Fitting a Nanobody to a Bacterial Glutaredoxin

How does one protein grip a surface that is oily in some places and polar in others? This site on a bacterial glutaredoxin posed that problem, with aromatic and aliphatic side chains lying among acids, amides and exposed backbone. Burying a polar group costs water, so a binder must offer something in exchange. All structures and outcomes here were computed rather than measured, with each mutation's effect inferred from a model's assessment of the interface.

The target sequence was: MDAQEQIREQITQSPVVLYMKGSPAMPQCGFSSTAVQLLRACGVREFVSVNVLESPEIRQGIKDFSNWPTIPQLYVKGEFVGGCDIMREMYASGELQQLLGGLGPN

The starting nanobody, our initial parent sequence, was: QVQLVESGGGLVQPRGSLRLSCAASGFTIKGRQMSWYRQAPGKEREMVSTITSFIGGTNYSDSVKGRFTISRDNAKNTVYLHMNSLKPEDTAVYYCNAKSYLDSPWGQGTQVTVSS

Modelled complex:
């Protein structure tokens, strides 16, 4: 399965999918750590994460898929939302909370 | 019907400027990432620029960075590509598309020709 097909499958597995360096329990860069913290602050306790450090093919593939050059990358209901800086800006404006509202645990 | 219609292309002199428009119908662009691509004769379609679904974060291919600007108007359901400092190598058919898991058709594109 090529990286583009795998990514299309991954982003449909969950309403919230985060491509990151490391895991939510052990982020491997500050940008990925910040992205996890922002999801938690919006009440999203469970989401699918993909550790791009485990696959160079997925790491390059997700950048090509989104036309976006950096990690982390957030997908919500299959749509690319942005990376760390966009998530931070959306959180400051309240838009991230609105987008993710109802997707967290009860 | 889902449709994307590109317009605004034409013949332009080097270092000239042009604004392309992409009008969407049959779906709303609000909440969707939108991208511009181009295809020169005998070449594969390549990414030119993208704009994210919400705050409007942007990315550009290295060949157009600093010269092209993507923008969106969700109220008009339209995406724009402002092209400045045009070069002969920018000659191509330009397309917009929603690069998501949803099936978005390709339009006919709009021809941009930069004379030498």
């Amino acid at each position: 399965m090529d990286a583009q097909e795998q990514i299309r499958e991954q982003i449909t597995q969950s309403p919230v999918v985060l491509y990151m360096k490391g895991s939510p329990a052990m982020p491997q860069c500050g940008f990925s750590s910040t992205a996890v913290q922002l999801l938690r602050a919006c009440g999203v306790r469970e989401f699918v994460s993909v550790n791009v450090l485990e696959s160079p093919e997925i790491r390059q593939g997700i950048k090509d898929f989104s036309n976006w050059p950096t990690i982390p990358q957030l997908y919500v209901k299959g749509e690319f939302v942005g990376g760390c800086d966009i998530m931070r800006e959306m959180y400051a404006s309240g838009e991230l909370q609105q987008l993710l509202g109802g997707l967290g645990p009860n | 019907q889902v449709q994307l219609v590109e317009s605004g292309g034409g013949l332009v002199q080097p270092r000239g400027s042009l604004r392309l428009s992409c009008a969407a119908s049959g779906f709303t662009i609000k909440g969707r990432q939108m991208s511009w691509y181009r295809q020169a004769p005998g070449k594969e379609r390549e990414m030119v620029s993208t704009i994210t679904s919400f705050i409007g974060g942007t990315n550009y291919s290295d060949s157009v960075k600093g010269r092209f600007t993507i923008s969106r108007d969700n109220a008009k359901n339209t995406v724009y590509l402002h092209m400045n400092s045009l070069k002969p190598e920018d000659t191509a058919v330009y397309y917009c598309n929603a690069k998501s898991y949803l099936d978005s058709p390709w339009g006919q594109g709009t021809q941009v020709t930069v004379s030498s």

Residues are numbered sequentially along each chain, without an antibody numbering scheme.

We begin with glycine in place of the binder's Arg32 and isoleucine in place of Leu102. With these mutations, the target was predicted to find the nanobody a far looser partner. Arg32, in CDR1, had formed a salt bridge with the target's Glu79, which glycine could only graze. Position 102 made no lasting contact either way, so the missing charge pair was the likelier cause.

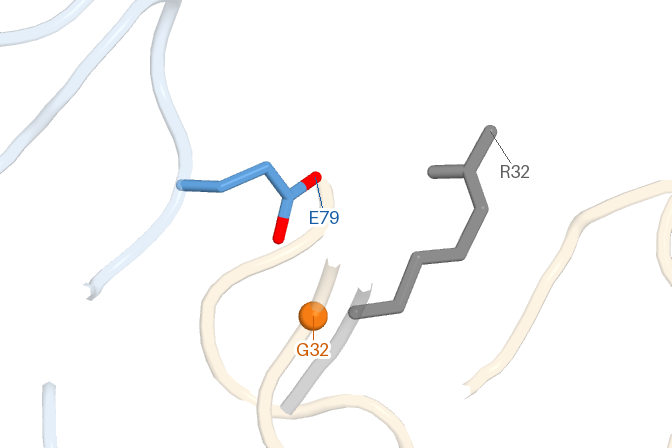
Glycine in place of Arg32 near the target's Glu79, with the old side chain in gray, the new in orange and target residues in blue. Here and below, any dashes link polar atoms that lie close in one sampled model; the description keeps to bonds found in a majority of the models.

The next variant had tyrosine in place of Gly57 and arginine in place of Asn59, both in CDR2. From what the model said, this likely diminished binding. Tyrosine lay against the target's Trp68, Ile86 and Glu89, hydrogen-bonding to the glutamate. Arginine kept contact with the target's Trp68 and Pro69 but lost asparagine's hydrogen bond to the backbone of Asn67, which may have outweighed those gains.

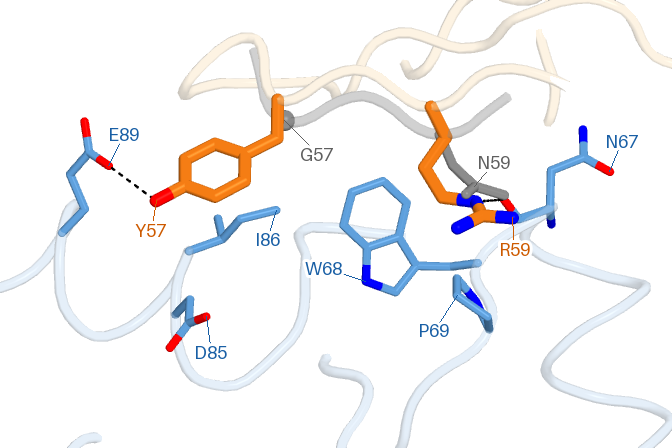
Arginine in place of Asn59 and tyrosine in place of Gly57, near the target's Asn67, Trp68, Pro69, Ile86 and Glu89.

Then came glutamine in place of Arg32, isoleucine in place of Ser53, and arginines in place of Ser100 and Tyr101. Modelled binding moved sharply downward from the parent sequence. The model could not place this variant reliably. The replaced residues had supplied the salt bridge and a hydrogen bond to the target's Glu79, a hydrogen bond to its Phe80 backbone, and contact with Ile11 and Gly78, so blame could not be assigned.

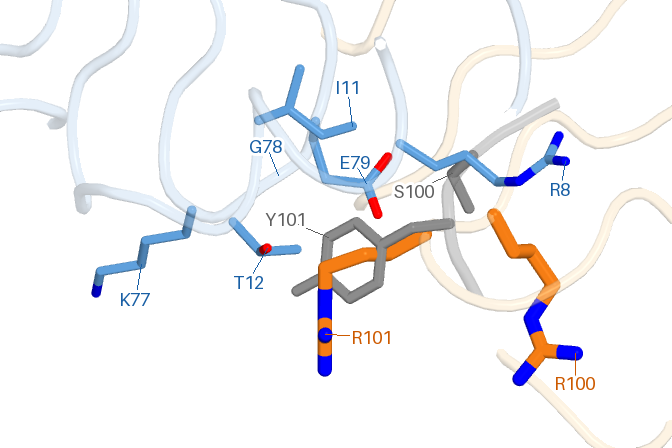
Arginines in place of Tyr101 and Ser100, near the target's Ile11, Gly78 and Glu79.

A variant with asparagine in place of Thr50 and phenylalanine in place of Ile55 was classified, by prediction, as strongly affinity-reducing. Thr50 had rested against the target's Asn67, and Ile55 against Glu89 and Met90 on a helix. Either replacement might have fitted poorly, but no trustworthy arrangement emerged to show it.

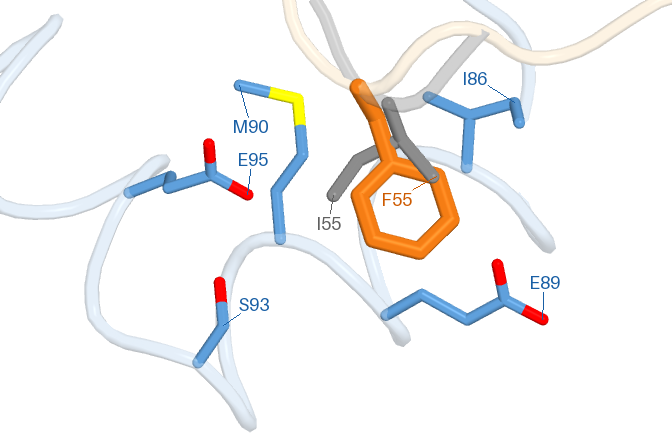
Phenylalanine in place of Ile55, near the target's Ile86, Glu89 and Met90.

Next we had tyrosine in place of Phe54 and alanine in place of Tyr101. For predicted binding to the target, the pair was beneficial, and this variant became the parent sequence. The ring at 54 retained the target's Val81, Met90 and Leu99 as neighbours. In CDR3, alanine still touched the target's Ile11 and gained a backbone-to-backbone hydrogen bond with Gly78, perhaps because a small side chain let the chains approach. The binder's Ile55 also reached the target's Ile86.

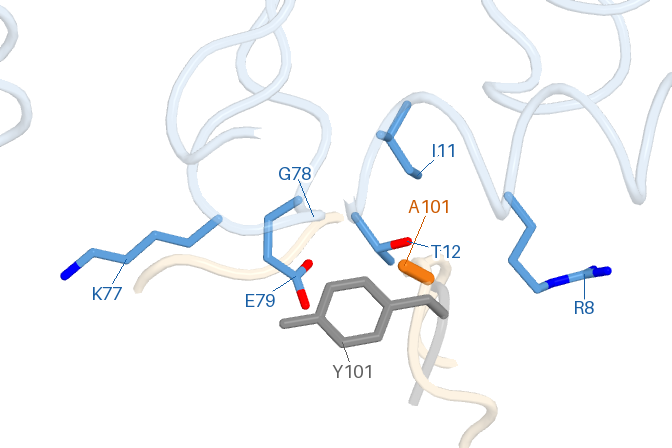
Alanine in place of Tyr101, near the target's Ile11, Gly78 and Glu79.

Within the binder, alanine in place of Gln33 with glycine in place of Ser104 left computed affinity about the same, and the parent sequence stayed. Glutamine had hydrogen-bonded to the target's Ser66 backbone and leaned on Phe80, whereas alanine merely brushed that ring. Position 104 had no persistent contact. The glutamine's interactions therefore appeared dispensable.

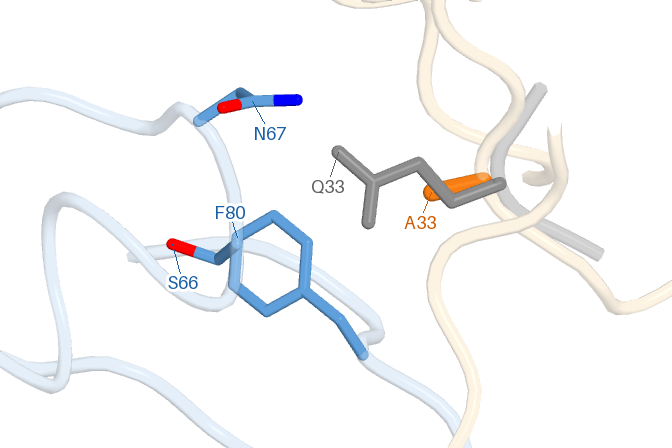
Alanine in place of Gln33, near the target's Ser66, Asn67 and Phe80.

Another variant combined threonine in place of Gly31, glycine in place of Ser53, valine in place of Ile55 and tyrosine in place of Leu102. The target was expected to find it a tighter partner, and it became the parent sequence. Position 31 remained peripheral, and glycine gave up the hydrogen bond to the target's Phe80 backbone. Valine kept the target's Ile86, Glu89 and Met90 with less bulk, while tyrosine reached Thr12, which leucine had not. Elsewhere, the binder's Lys99 gained a hydrogen bond to the target's Phe65 backbone, Thr50 met Trp68, and Tyr54 met Glu95. No single mutation could claim the credit.

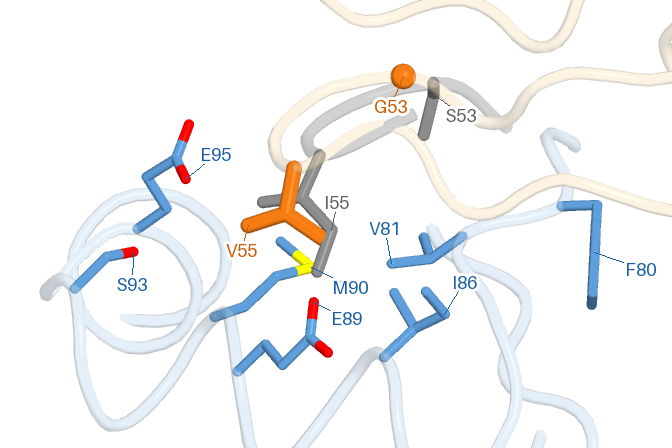
Valine in place of Ile55 and glycine in place of Ser53, near the target's Phe80, Ile86, Glu89 and Met90.

Now consider isoleucine in place of Thr31, aspartate in place of Thr50, leucine in place of Tyr54 and asparagine in place of Tyr102. The model suggested that these greatly diminished binding, and it settled on no dependable complex. The tyrosines had covered the target's Met90, Glu95, Leu99 and Thr12. Losing their rings, or burying a charge beside the target's Asn67 and Trp68, could have been costly.

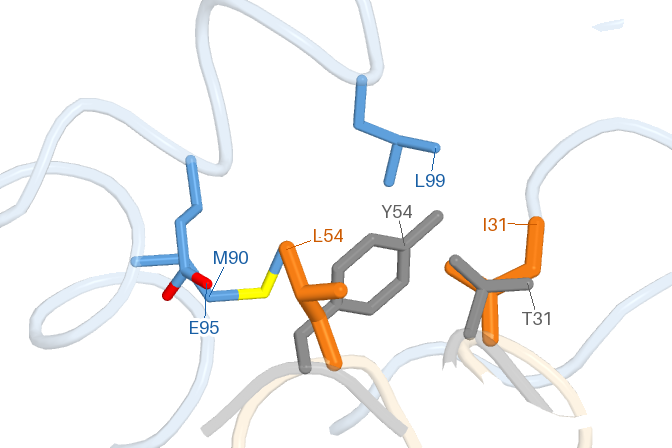
Leucine in place of Tyr54 and isoleucine in place of Thr31, with the target's Met90, Glu95 and Leu99.

With proline in place of Thr52 and histidine in place of Tyr102, modelled binding fell far below the parent sequence. Thr52 had nestled against the target's Trp68 and Phe80, and Tyr102 against Thr12. Proline restricts the backbone and may have distorted CDR2, although the variant's position was too uncertain to tell.

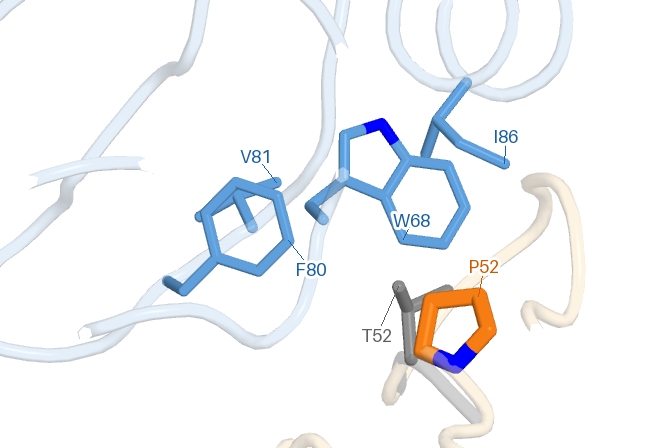
Proline in place of Thr52, laid onto the parent's pose near the target's Trp68, Phe80, Val81 and Ile86.

Isoleucine in place of Gly57 with leucine in place of Lys99 fell into the strongly affinity-reducing class, as computed. Isoleucine sat against the target's Trp68 and Ile86. Leucine touched the target's Phe65 and Ser66 but lacked the hydrogen bond to the Phe65 backbone. The binder's Ser35 and Met47 also lost their hold on the target's Asn67, suggesting that added oily contact came at the expense of the polar centre.

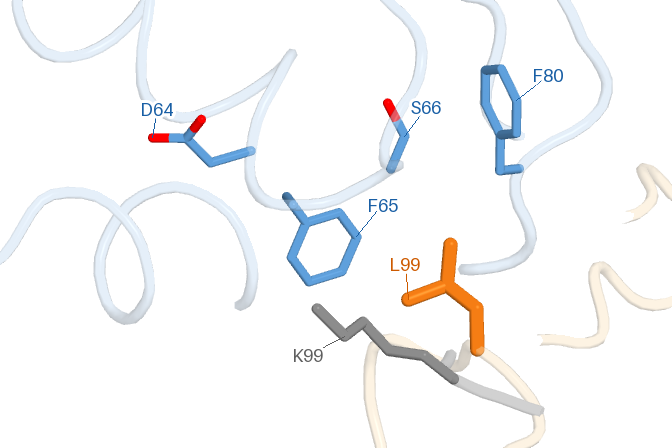
Leucine in place of Lys99, near the target's Asp64, Phe65, Ser66 and Phe80.

We turn to phenylalanine in place of Tyr54, again with isoleucine in place of Gly57. For predicted binding, this was very harmful, and no credible docking resulted. Phenylalanine had been accommodated in the starting design, so suspicion fell on isoleucine, where glycine had only skimmed the target's Trp68 and Ile86. A role for the lost hydroxyl could not be excluded.

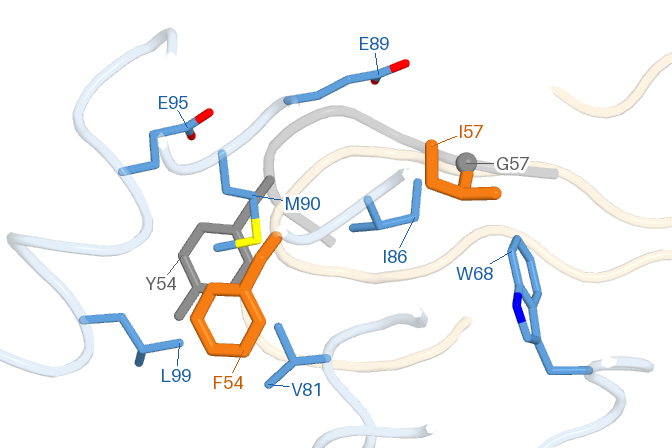
Phenylalanine in place of Tyr54 and isoleucine in place of Gly57, laid onto the parent's pose near the target's Trp68, Ile86, Met90 and Leu99.

Glutamate in place of Arg32 with isoleucine in place of Tyr54 greatly decreased the binder's computed affinity. The model gave no reliable geometry, but the chemistry offered a reading: an acid would repel the target's Glu79, and isoleucine might cover Met90, Glu95 and Leu99 less well than a broad ring.

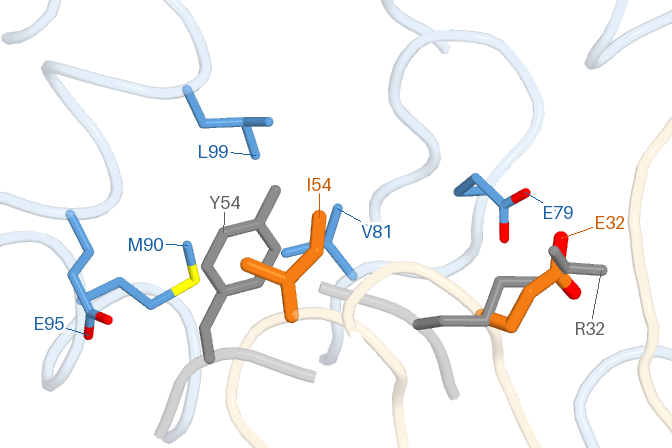
Isoleucine in place of Tyr54 and glutamate in place of Arg32, with the target's Glu79, Met90, Glu95 and Leu99.

Alanine in place of Gln33 then returned, with asparagine in place of Ser104. The target was predicted to find this variant a tighter partner, and it became the parent sequence. Alanine again surrendered the hydrogen bond to the target's Ser66 backbone, and Asn104 stayed clear of lasting contact. The contacts did not explain the gain, and both the parent and the companion mutation differed from the earlier alanine variant.

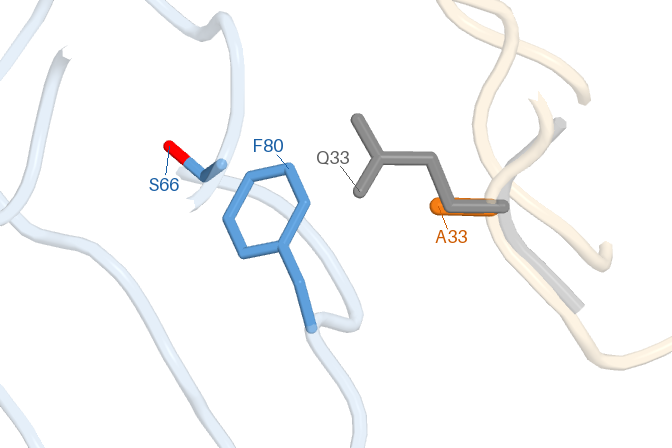
Alanine in place of Gln33, beside the target's Ser66 and Phe80.

A further variant carried glycine in place of Thr31, prolines in place of Ala33 and Ala101, and leucine in place of Tyr102. According to the model, it likely weakened binding a great deal. Pro33 gained contact with the target's Phe80, but Pro101, having no amide hydrogen, lost the backbone bond with Gly78 and also left Ile11. Leucine abandoned the target's Thr12 and Gly78. A loosened CDR3 was a plausible explanation, even though the binder's Ser100 regained a hydrogen bond to the target's Glu79.

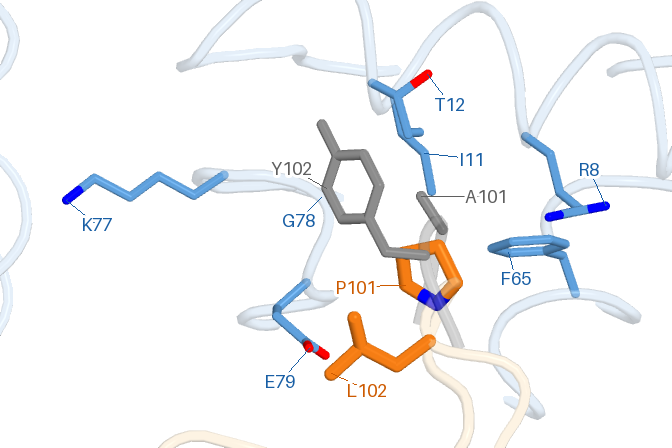
Proline in place of Ala101 and leucine in place of Tyr102, near the target's Ile11, Thr12, Gly78 and Glu79.

After arginine in place of Gly57 and proline in place of Lys99, modelled binding moved downward from the parent sequence. Arginine formed a salt bridge with the target's Glu89 and lay along Trp68 and Ile86. Proline, however, lost the hydrogen bond to the target's Phe65 backbone, and the binder's Val55 slipped off Met90. The new charge pair apparently could not compensate.

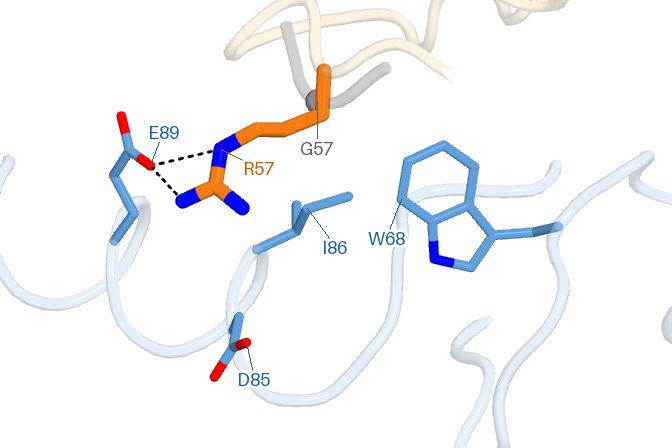
Arginine in place of Gly57, near the target's Trp68, Asp85, Ile86 and Glu89.

Asparagine in place of Arg32, serine in place of Asn59, histidine in place of Ser100 and leucine in place of Tyr102 were together classified as strongly affinity-reducing in the prediction. Histidine gained contact with the target's Phe65 and Glu79, but the salt bridge to Glu79 disappeared. Serine kept the target's Trp68 while losing Pro69 and the Asn67 backbone. Leucine made no sustained contact, and the binder's Ala101 parted from the target's Gly78. These scattered losses probably added up.

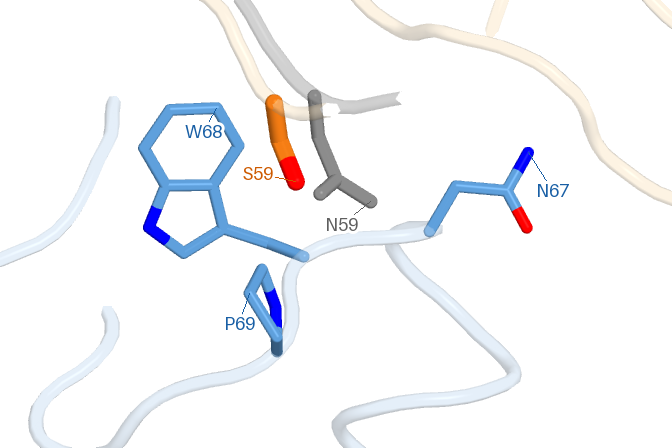
Serine in place of Asn59, near the target's Asn67, Trp68 and Pro69.

The best design was thus the variant that introduced Ala33 and Asn104, which also carried Thr31, Gly53, Tyr54, Val55, Ala101 and Tyr102. It was predicted to bind far better than the start, with a confidently modelled interface.

Its sequence was: QVQLVESGGGLVQPRGSLRLSCAASGFTIKTRAMSWYRQAPGKEREMVSTITGYVGGTNYSDSVKGRFTISRDNAKNTVYLHMNSLKPEDTAVYYCNAKSAYDNPWGQGTQVTVSS

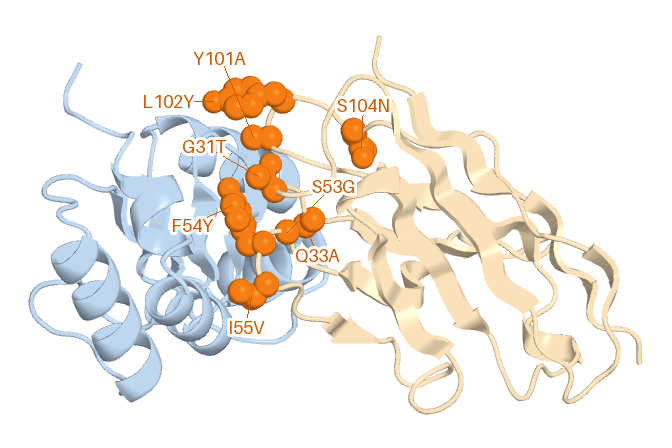
The final complex, with the target in pale blue, the binder in pale orange and side chains that differ from the start as orange spheres.

So what did this target want? The predictions favored a polar cradle for its Asn67, with hydrogen bonds from the binder's Ser35, Tyr37, Thr50 and Asn59 and support from Met47. They favored arginine at binder position 32 opposite the target's Glu79, and lysine at 99 against Phe65. The target's Trp68 and Phe80 suited a compact threonine at binder position 52, while its helical patch around Ile86, Met90 and Leu99 suited tyrosine at 54 and valine at 55. In CDR3, the preferred pairing was a small alanine at 101, bonded through its backbone to the target's Gly78, and tyrosine at 102 reaching Thr12.

The predictions disfavored variants that removed Arg32, Asn59 or Lys99, gave up the tyrosine at 54 or 102, enlarged Gly57, or put proline at 52, 99 or 101. These mutations always came with others, so each warning remains an inference. Across the series, extra contact seldom seemed to repay the loss of the salt bridge to Glu79 or the backbone hydrogen bonds at the target's Phe65, Asn67 and Gly78.